# Side-chain replacements in a minibinder against a MobA/VirD2-like nuclease domain

The target is a MobA/VirD2-like nuclease domain-containing protein from Rhodobacterales.

Target sequence: MILKGSQRGNAAKLAAHLMNGRDNEHVELHDLRGFMSEEDLHGALKESEAIAKGTRCQQHLFSLSLNPPQDANVDTATFEAAVEMAEQKLGLSGQPRAVVFHEKEGRRHAHAVWSRIDTDTMTARQLPFTKRRLMDLSQELYLQHGWDMPKGMIDRAAKNPLTFTRDEWQQAQRTKQDPKIVKALFKE

Starting binder sequence: MSEEEVEELYIELVKEIFELFPDKELQRRLLKLARRYIREAVAKGENNFEEVKRRIMRKLINYVLSQ

The two are predicted to dock like this:
């Protein structure tokens, strides 16, 4: 699935956007963790906004979209695993989090929102290299699930000196192996 | 108290904590205590928003003075 994220500062706007689902037939608040609110996304994100006023941080939320391939049928467990992987790779472990599903014509997308405010230090987590880390995770998820990788994702991977070549990536997809393992074998 | 009143109460307490106590370590402790005191008040079935808020603020101030 394709992962895209941005920092946000307006709790009410983000909550309204996520729960309104303009072109979606169904919106589901799937999970709400680490907030005083147990069932209300609006209240939970307002709580984060209030806590952020004890810091210099204005963009106190990180919002992630998880968009599966058009021809993939992705179950809830796969979305949850992807959210947990993104959480760990971005340095958001233990932070308050919400997960929302949007569904149209039987196809789902997920949104995850974290508070960036670490209340143990009263500072914002900086989230370095977010764009790079999400690109790498998107590529890893395509490989793990055997999904056909978009050409733009393959081309970006091939141009990055810290990523695999197109041939290594395509071989890993054909054999369902981790590209890091394939690359190690060729460097012998 | 309703879920909405519980949320509003915590937000108001957070604002007062930041207004009264600039120390970050103290703020951290008071945020945790406020959550606990709200949950205790809800568990007891208390319904008077202003009375609960005043009582919790008194408890938080007393905690600070005992440090």
């Amino acid at each position: 699935m394709i992962l895209k994220g941005s920092q946000r500062g307006n709790a009410a706007k983000l909550a309204a956007h996520l729960m309104n689902g303009r072109d979606n037939e169904h919106v589901e608040l799937h999970d709400l963790r680490g907030f005083m609110s147990e069932e209300d996304l609006h209240g939970a994100l307002k709580e984060s906004e209030a806590i952020a006023k004890g810091t210099r941080c204005q963009q106190h939320l990180f919002s992630l979209s998880l968009n599966p391939p058009q021809d993939a049928n992705v179950d809830t467990a796969t979305f949850e695993a992807a959210v947990e992987m993104a959480e760990q790779k971005l340095g958001l472990s233990g932070q308050p989090r919400a997960v929302v599903f949007h569904e149209k014509e039987g196809r789902r997308h997920a949104h995850a929102v974290w508070s960036r405010i670490d209340t143990d230090t009263m500072t914002a987590r900086q989230l370095p290299f977010t764009k790079r880390r999400l690109m790498d995770l998107s590529q890893e998820l395509y490989l793990q699930h055997g999904w056909d990788m978009p050409k733009g994702m393959i081309d970006r991977a091939a141009k990055n000196p810290l990523t695999f070549t197109r041939d290594e990536w395509q071989q890993a997809q054909r054999t369902k192996q981790d590209p890091k393992i394939v690359k190690a074998l060729f460097k012998e | 108290m309703s879920e909405e009143e519980v949320e509003e109460l915590y937000i108001e307490l957070v604002k007062e904590i930041f207004e009264l106590f600039p120390d970050k370590e103290l703020q951290r402790r008071l945020l945790k205590l406020a959550r606990r005191y709200i949950r205790e008040a809800v568990a007891k079935g208390e319904n008077n928003f202003e009375e609960v808020k005043r009582r919790i603020m008194r408890k938080l101030i007393n905690y600070v003075l005992s440090q």

All structures and binding outcomes here are computed predictions, not measurements.

## Around the target's Met36 and Met122

Trial 1 makes the replacements Glu3Arg and Arg35Leu in the starting binder, which serves as the template, or best design so far. Binding-wise, the variant is predicted to be impaired. In the template, Glu3 on helix 1 only grazes the target, while Arg35 on helix 2 lies against target Met36, hydrogen-bonds to the Gly34 backbone and forms a salt bridge with Glu47. Leucine can make neither polar contact, a plausible cost, although the variant has no reliable pose to inspect.

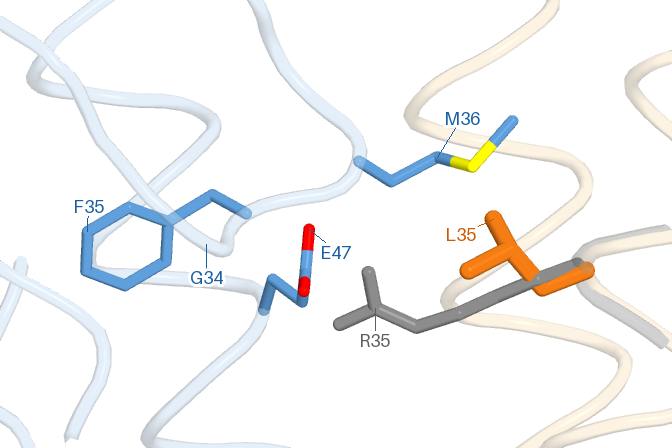
Arg35Leu overlaid on the template's pose, with the old side chain gray, the new one orange, and target Gly34, Met36 and Glu47 blue. Dashes in these pictures mark polar contacts in a single prediction; the text goes by what most predictions agree on, which may be fewer bonds.

Trial 2 combines Val6Phe, Lys24Leu and Ile38Met. Predicted affinity is compromised. Binder Val6 and Ile38 touch target Met36 from different helices, and binder Lys24 hydrogen-bonds to the backbone of target Met122. The variant cannot be placed with confidence, so crowding at Met36 and loss of that bond are only possible explanations.

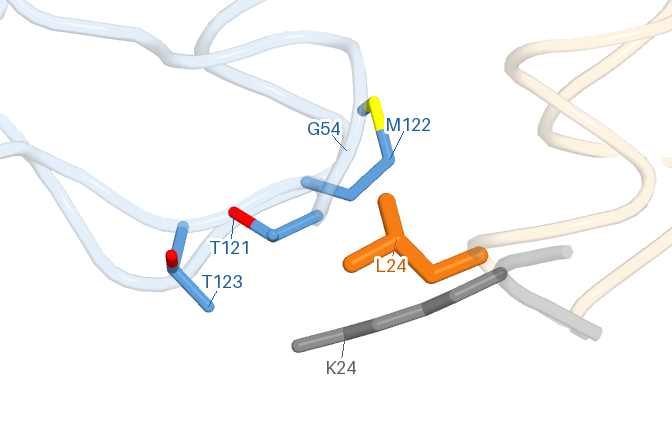
Lys24Leu overlaid on the template's pose, near target Gly54, Thr121, Met122 and Thr123.

Trial 3 pairs Tyr10His with Arg39Met. The thing to know about this pair is that it weakens the modelled interaction. Both original side chains rest on target Met36, and Tyr10 also meets target Glu47. A smaller, more polar histidine ring may cover this patch less well, but the new contacts are uncertain.

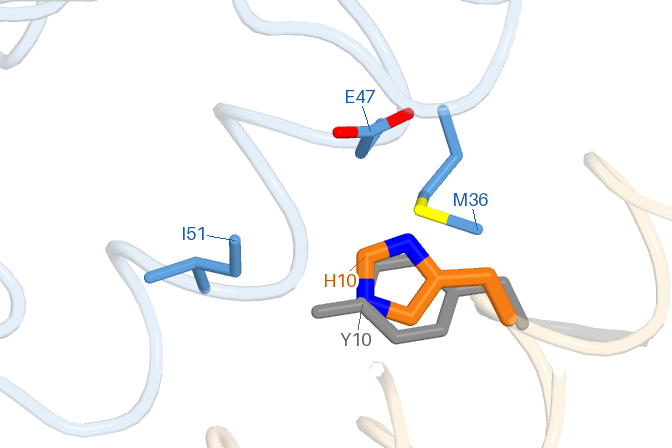
Tyr10His with target Met36, Glu47 and Ile51.

Trial 4 introduces Pro22Ser and Arg35Lys. According to the structural model, they decrease binding. Pro22 sits in a binder loop without lasting target contact, and serine could make that loop more flexible. Lysine keeps the charge of Arg35 but has less reach. With no dependable pose, neither can be singled out.

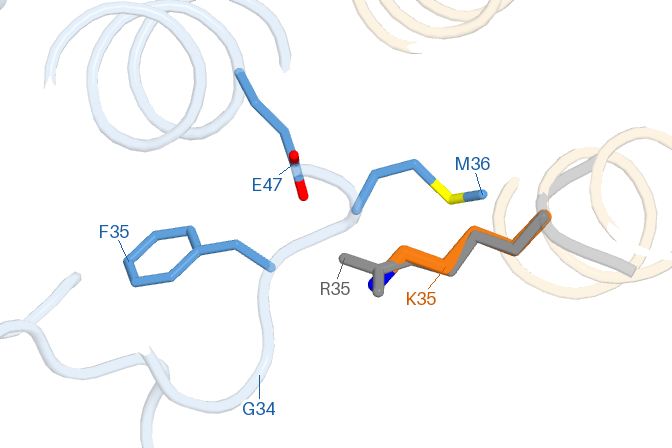
Arg35Lys with target Gly34, Phe35, Met36 and Glu47.

## Helix 1 and the target's acidic loop

Trial 5 makes Glu4Ser and Glu7His on helix 1. The pair is expected to leave the binder holding the target much more tightly. Binder Glu7 hydrogen-bonds to target Ser37 but sits near the like charge of Asp40. His7 keeps the Ser37 bond, adds others to target Glu47 and the Gly43 backbone, and nestles against Met36, Asp40 and Ala44. Binder Ser4 merely brushes Asp40. The new bonds and the removal of negative charges near an acidic surface may both contribute. This variant becomes the template.

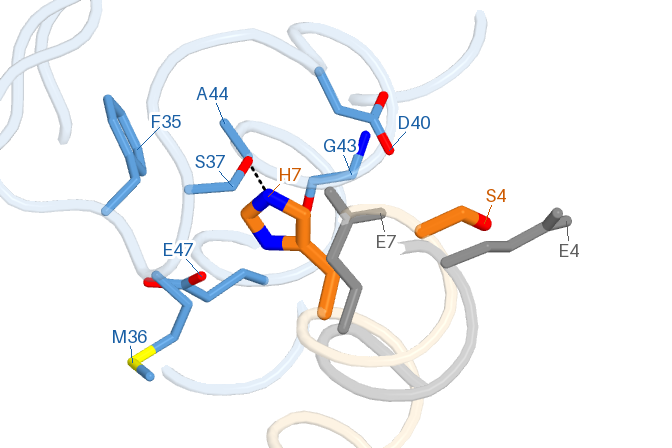
Glu7His and Glu4Ser with target Met36, Ser37, Asp40, Gly43, Ala44 and Glu47.

Trial 6 brings in Val6Ile and Gln27Ile. In terms of predicted binding, the variant is improved. Ile6 keeps valine's contact with target Met36 using a larger side chain, and Ile27 on helix 2 reaches target Met122, which glutamine does not steadily touch. Binder Arg39 also regains a Met36 contact lost in trial 5, while binder Arg28 leaves target Thr119. Fuller hydrophobic cover of the methionines is a reasonable explanation, and both replacements carry forward.

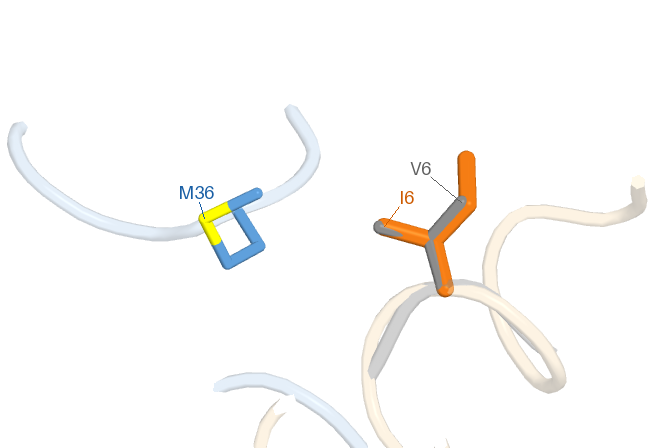
Val6Ile with target Met36.

## The target's helix and flanking loops

Trial 7 tests Ile11Leu with Leu31Tyr. Computed affinity is severely compromised. Binder Ile11 fits against Lys46, Glu47 and Ala50 on the target's helix, whereas binder Leu31 only skims target Met122. No trustworthy pose emerges. Leucine's different branching may fit poorly, or tyrosine may be too bulky.

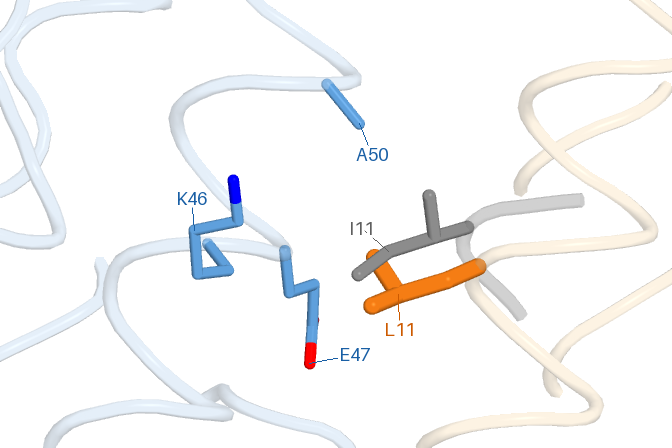
Ile11Leu with target Lys46, Glu47 and Ala50.

Trial 8 makes Ile6Ala and Arg28Ser. The point to take away is that they greatly weaken the predicted interaction. Ala6 no longer reaches target Met36, and binder Glu3 loses hydrogen bonds to target Ser37 and the Asp40 backbone. Ser28 preserves contact with target Asp120 and adds a bond to the Thr119 backbone. The losses cluster on helix 1, making Ile6Ala the likelier cause.

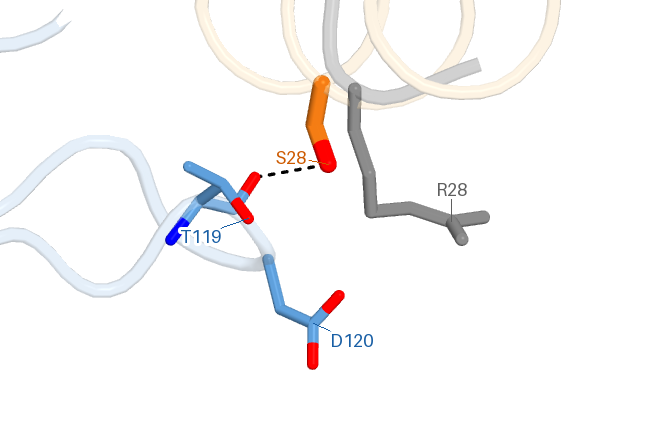
Arg28Ser with target Thr119 and Asp120.

Trial 9 combines His7Trp, Ile11Glu and Ile27Met. In the structural model, these decrease binding sharply. Trp7 hydrogen-bonds to target Asp40 and lies toward His42 and Lys46, giving up histidine's bonds to Ser37, Gly43 and Glu47. Glu11 forms a salt bridge with target Lys46 but drops isoleucine's contacts with Glu47 and Ala50. Met27 touches target Gly54 as well as Met122. The added contacts apparently fail to make up for the fit that is lost.

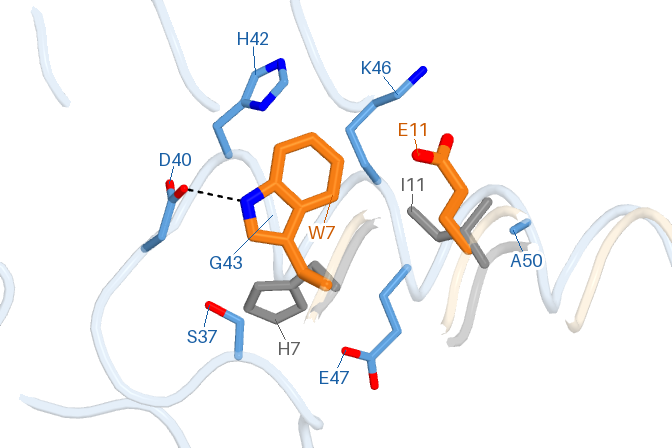
His7Trp and Ile11Glu with target Ser37, Asp40, His42, Gly43, Lys46, Glu47 and Ala50.

## From the target's Met36 to Glu47

Trial 10 pairs Ser4Glu with Arg35Lys. The binder is expected to hold the target far less tightly. The contacts explain little: position 4 still grazes target Asp40, position 35 still rests on target Met36, and only binder Arg39 loses its Met36 contact. Arg35 has no salt bridge to lose in this template. Restoring a negative charge near the acidic loop may be the cost.

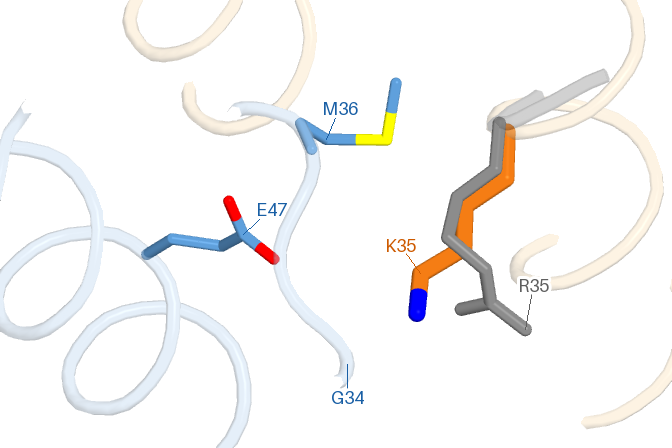
Arg35Lys with target Gly34, Met36 and Glu47.

Trial 11 introduces Glu3Asp and Tyr10Phe. Binding-wise, the prediction is an improvement. Phe10 touches target Met36, Glu47 and Ile51 just as tyrosine does, so the hydroxyl appears dispensable. Asp3 stays against target Ser37 and near the like charge of Glu39, but lacks glutamate's hydrogen bonds. Binder Arg35 recovers its salt bridge with target Glu47, although the contacts do not settle the source of the gain. Both replacements join the template.

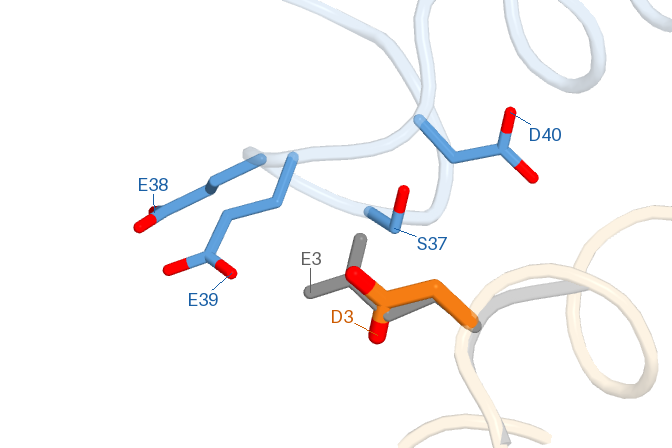
Glu3Asp with target Ser37, Glu38, Glu39 and Asp40.

Trial 12 makes Ile11Asn and Arg39Met. Predicted affinity is heavily compromised. Asparagine puts a polar amide where Ile11 meets the target's helix, and a methionine side chain cannot reproduce Arg39's hydrogen bond to the backbone of target Phe35. The variant's placement is unresolved, but trials 7 and 9 also suggest that position 11 prefers isoleucine.

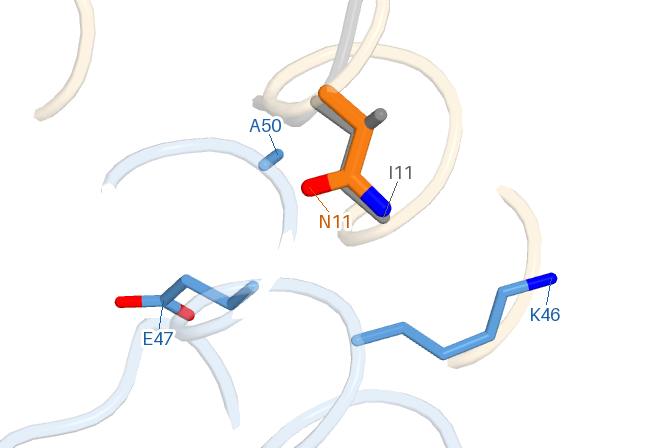
Ile11Asn with target Lys46, Glu47 and Ala50.

Trial 13 changes helix 2 with Ile27His, Arg35Lys and Ile38Val. The thing to know is that they leave the modelled interaction about the same. His27 loses contact with target Met122, as does binder Lys24, while binder Leu31 gains it. Lys35 and Val38 remain against target Met36, but the Glu47 salt bridge disappears. That bridge therefore seems inessential here, and the tolerance of lysine casts more suspicion on its partner replacements in trials 4 and 10. The template is unchanged.

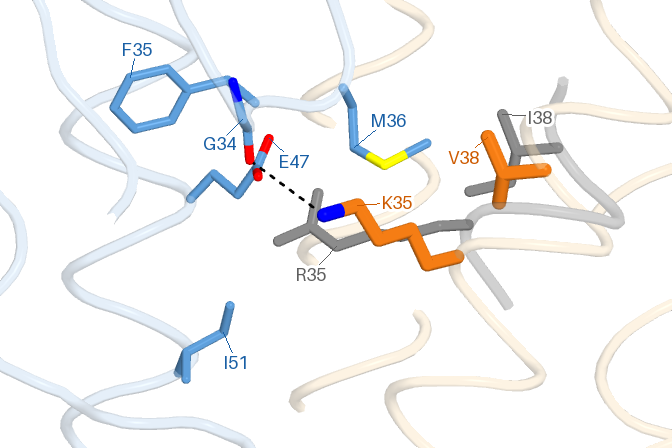
Arg35Lys and Ile38Val with target Gly34, Met36, Glu47 and Ile51.

## From the target's Glu47 to Gly54

Trial 14 combines Asp3Ala, Phe18Ile and Leu26Met. According to the structural model, they increase binding. Ala3 touches target Glu39 without aspartate's like charge. Ile18 keeps phenylalanine's contacts with target Lys53 and Gly54 but gives up Ile51 and Met122, while Met26, like the leucine before it, has no lasting target contact. Binder Lys24 and Leu31 gain contacts with Met122. Binder His7 leaves target Met36 and trades its Ser37 and Gly43 bonds for one to the Glu39 backbone. Reduced repulsion is one plausible contributor, and all three replacements are kept.

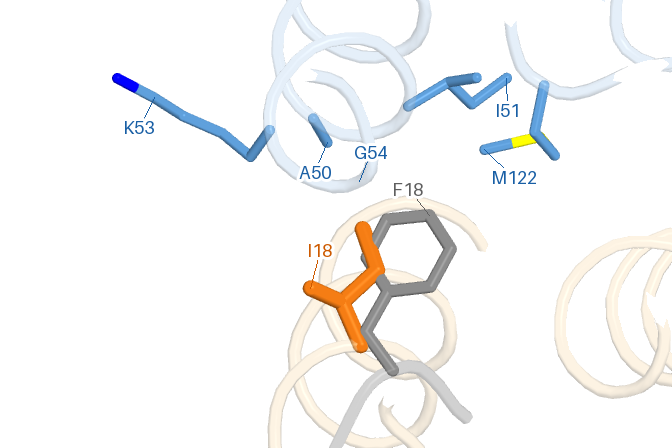
Phe18Ile with target Ala50, Ile51, Lys53, Gly54 and Met122.

Trial 15 makes Ile18Val, Lys24Phe and Arg35Ile. These are expected to leave the binder attached much less tightly. Valine shortens the side chain facing target Lys53 and Gly54. The other two remove the groups that bond to the target's Met122 backbone and Glu47. Any of these could matter, and the model offers no firm pose to distinguish them.

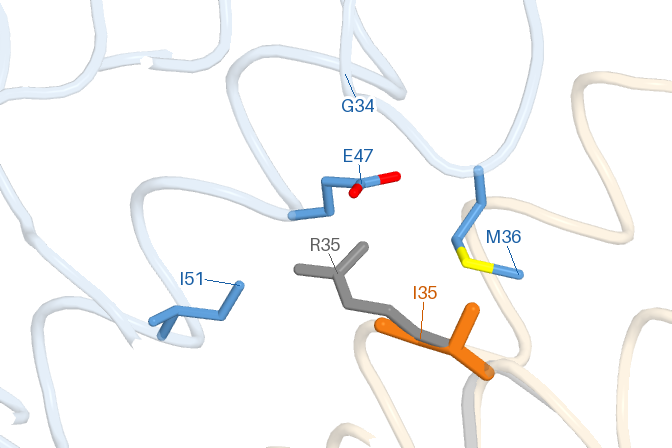
Arg35Ile overlaid on the template's pose, near target Gly34, Met36, Glu47 and Ile51.

Trial 16 introduces Ala3Asn, Ile18Thr and Arg35Val. As for predicted binding, the variant is greatly impaired. Polar groups replace the nonpolar ones touching target Glu39, Lys53 and Gly54, and valine lacks the length and charge that arginine presents to target Met36 and Glu47. Without a credible pose, a poorer chemical match remains an inference.

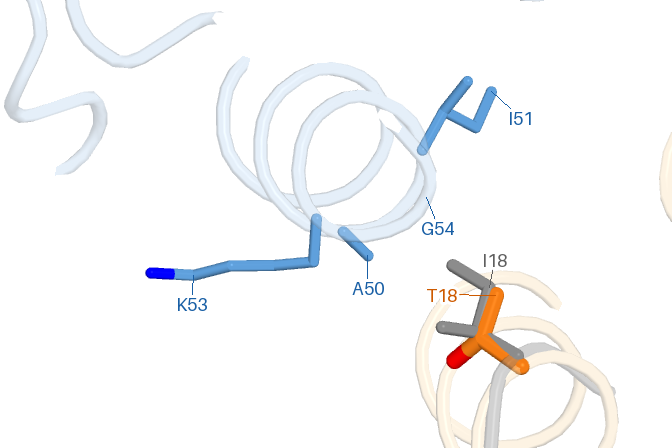
Ile18Thr overlaid on the template's pose, near target Ala50, Ile51, Lys53 and Gly54.

## The whole interface

The best design comes from trial 14 and differs from the start by Glu3Ala, Glu4Ser, Val6Ile, Glu7His, Tyr10Phe, Phe18Ile, Leu26Met and Gln27Ile. Its interface is modelled with confidence, and its predicted binding is far better than the starting binder's.

Final sequence: MSASEIHELFIELVKEIIELFPDKEMIRRLLKLARRYIREAVAKGENNFEEVKRRIMRKLINYVLSQ

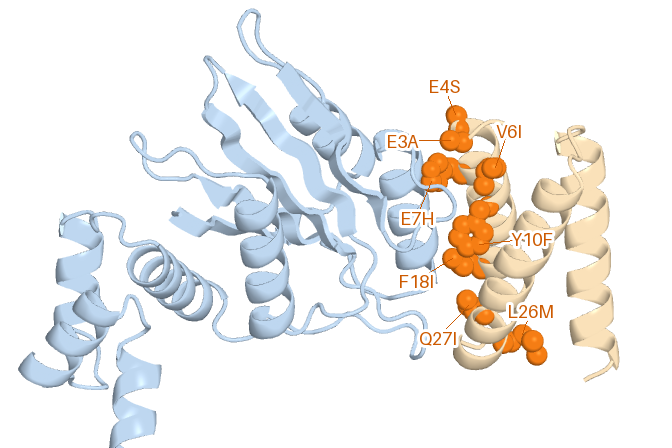
The final complex, with the target pale blue, the binder pale orange and side chains that differ from the start as orange spheres.

Near the target's acidic loop, the predictions favor a binder without negative charges: alanine at position 3, serine at 4 and histidine at 7, where a compact ring can both pack and hydrogen-bond. They favor nonpolar side chains along the rest of helix 1, with Ile6 and Phe10 on target Met36, and Ile11, the unvaried Val14 and Ile18 following the target's helix.

On helix 2, the favored design covers target Met122 with Lys24, Ile27 and Leu31, pairs Lys32 with target Asp120, and rests Ile38 on target Met36. Position 35 appears to suit a long, positively charged side chain beside target Met36 and Glu47, with lysine tolerated in one combination.

The predictions argue against restoring glutamate at binder position 4, alanine or phenylalanine at 6, tryptophan at 7, replacing Ile11, and a branched hydrophobic residue at 35. Because every replacement is tested alongside others, each of these preferences is inferred from combinations.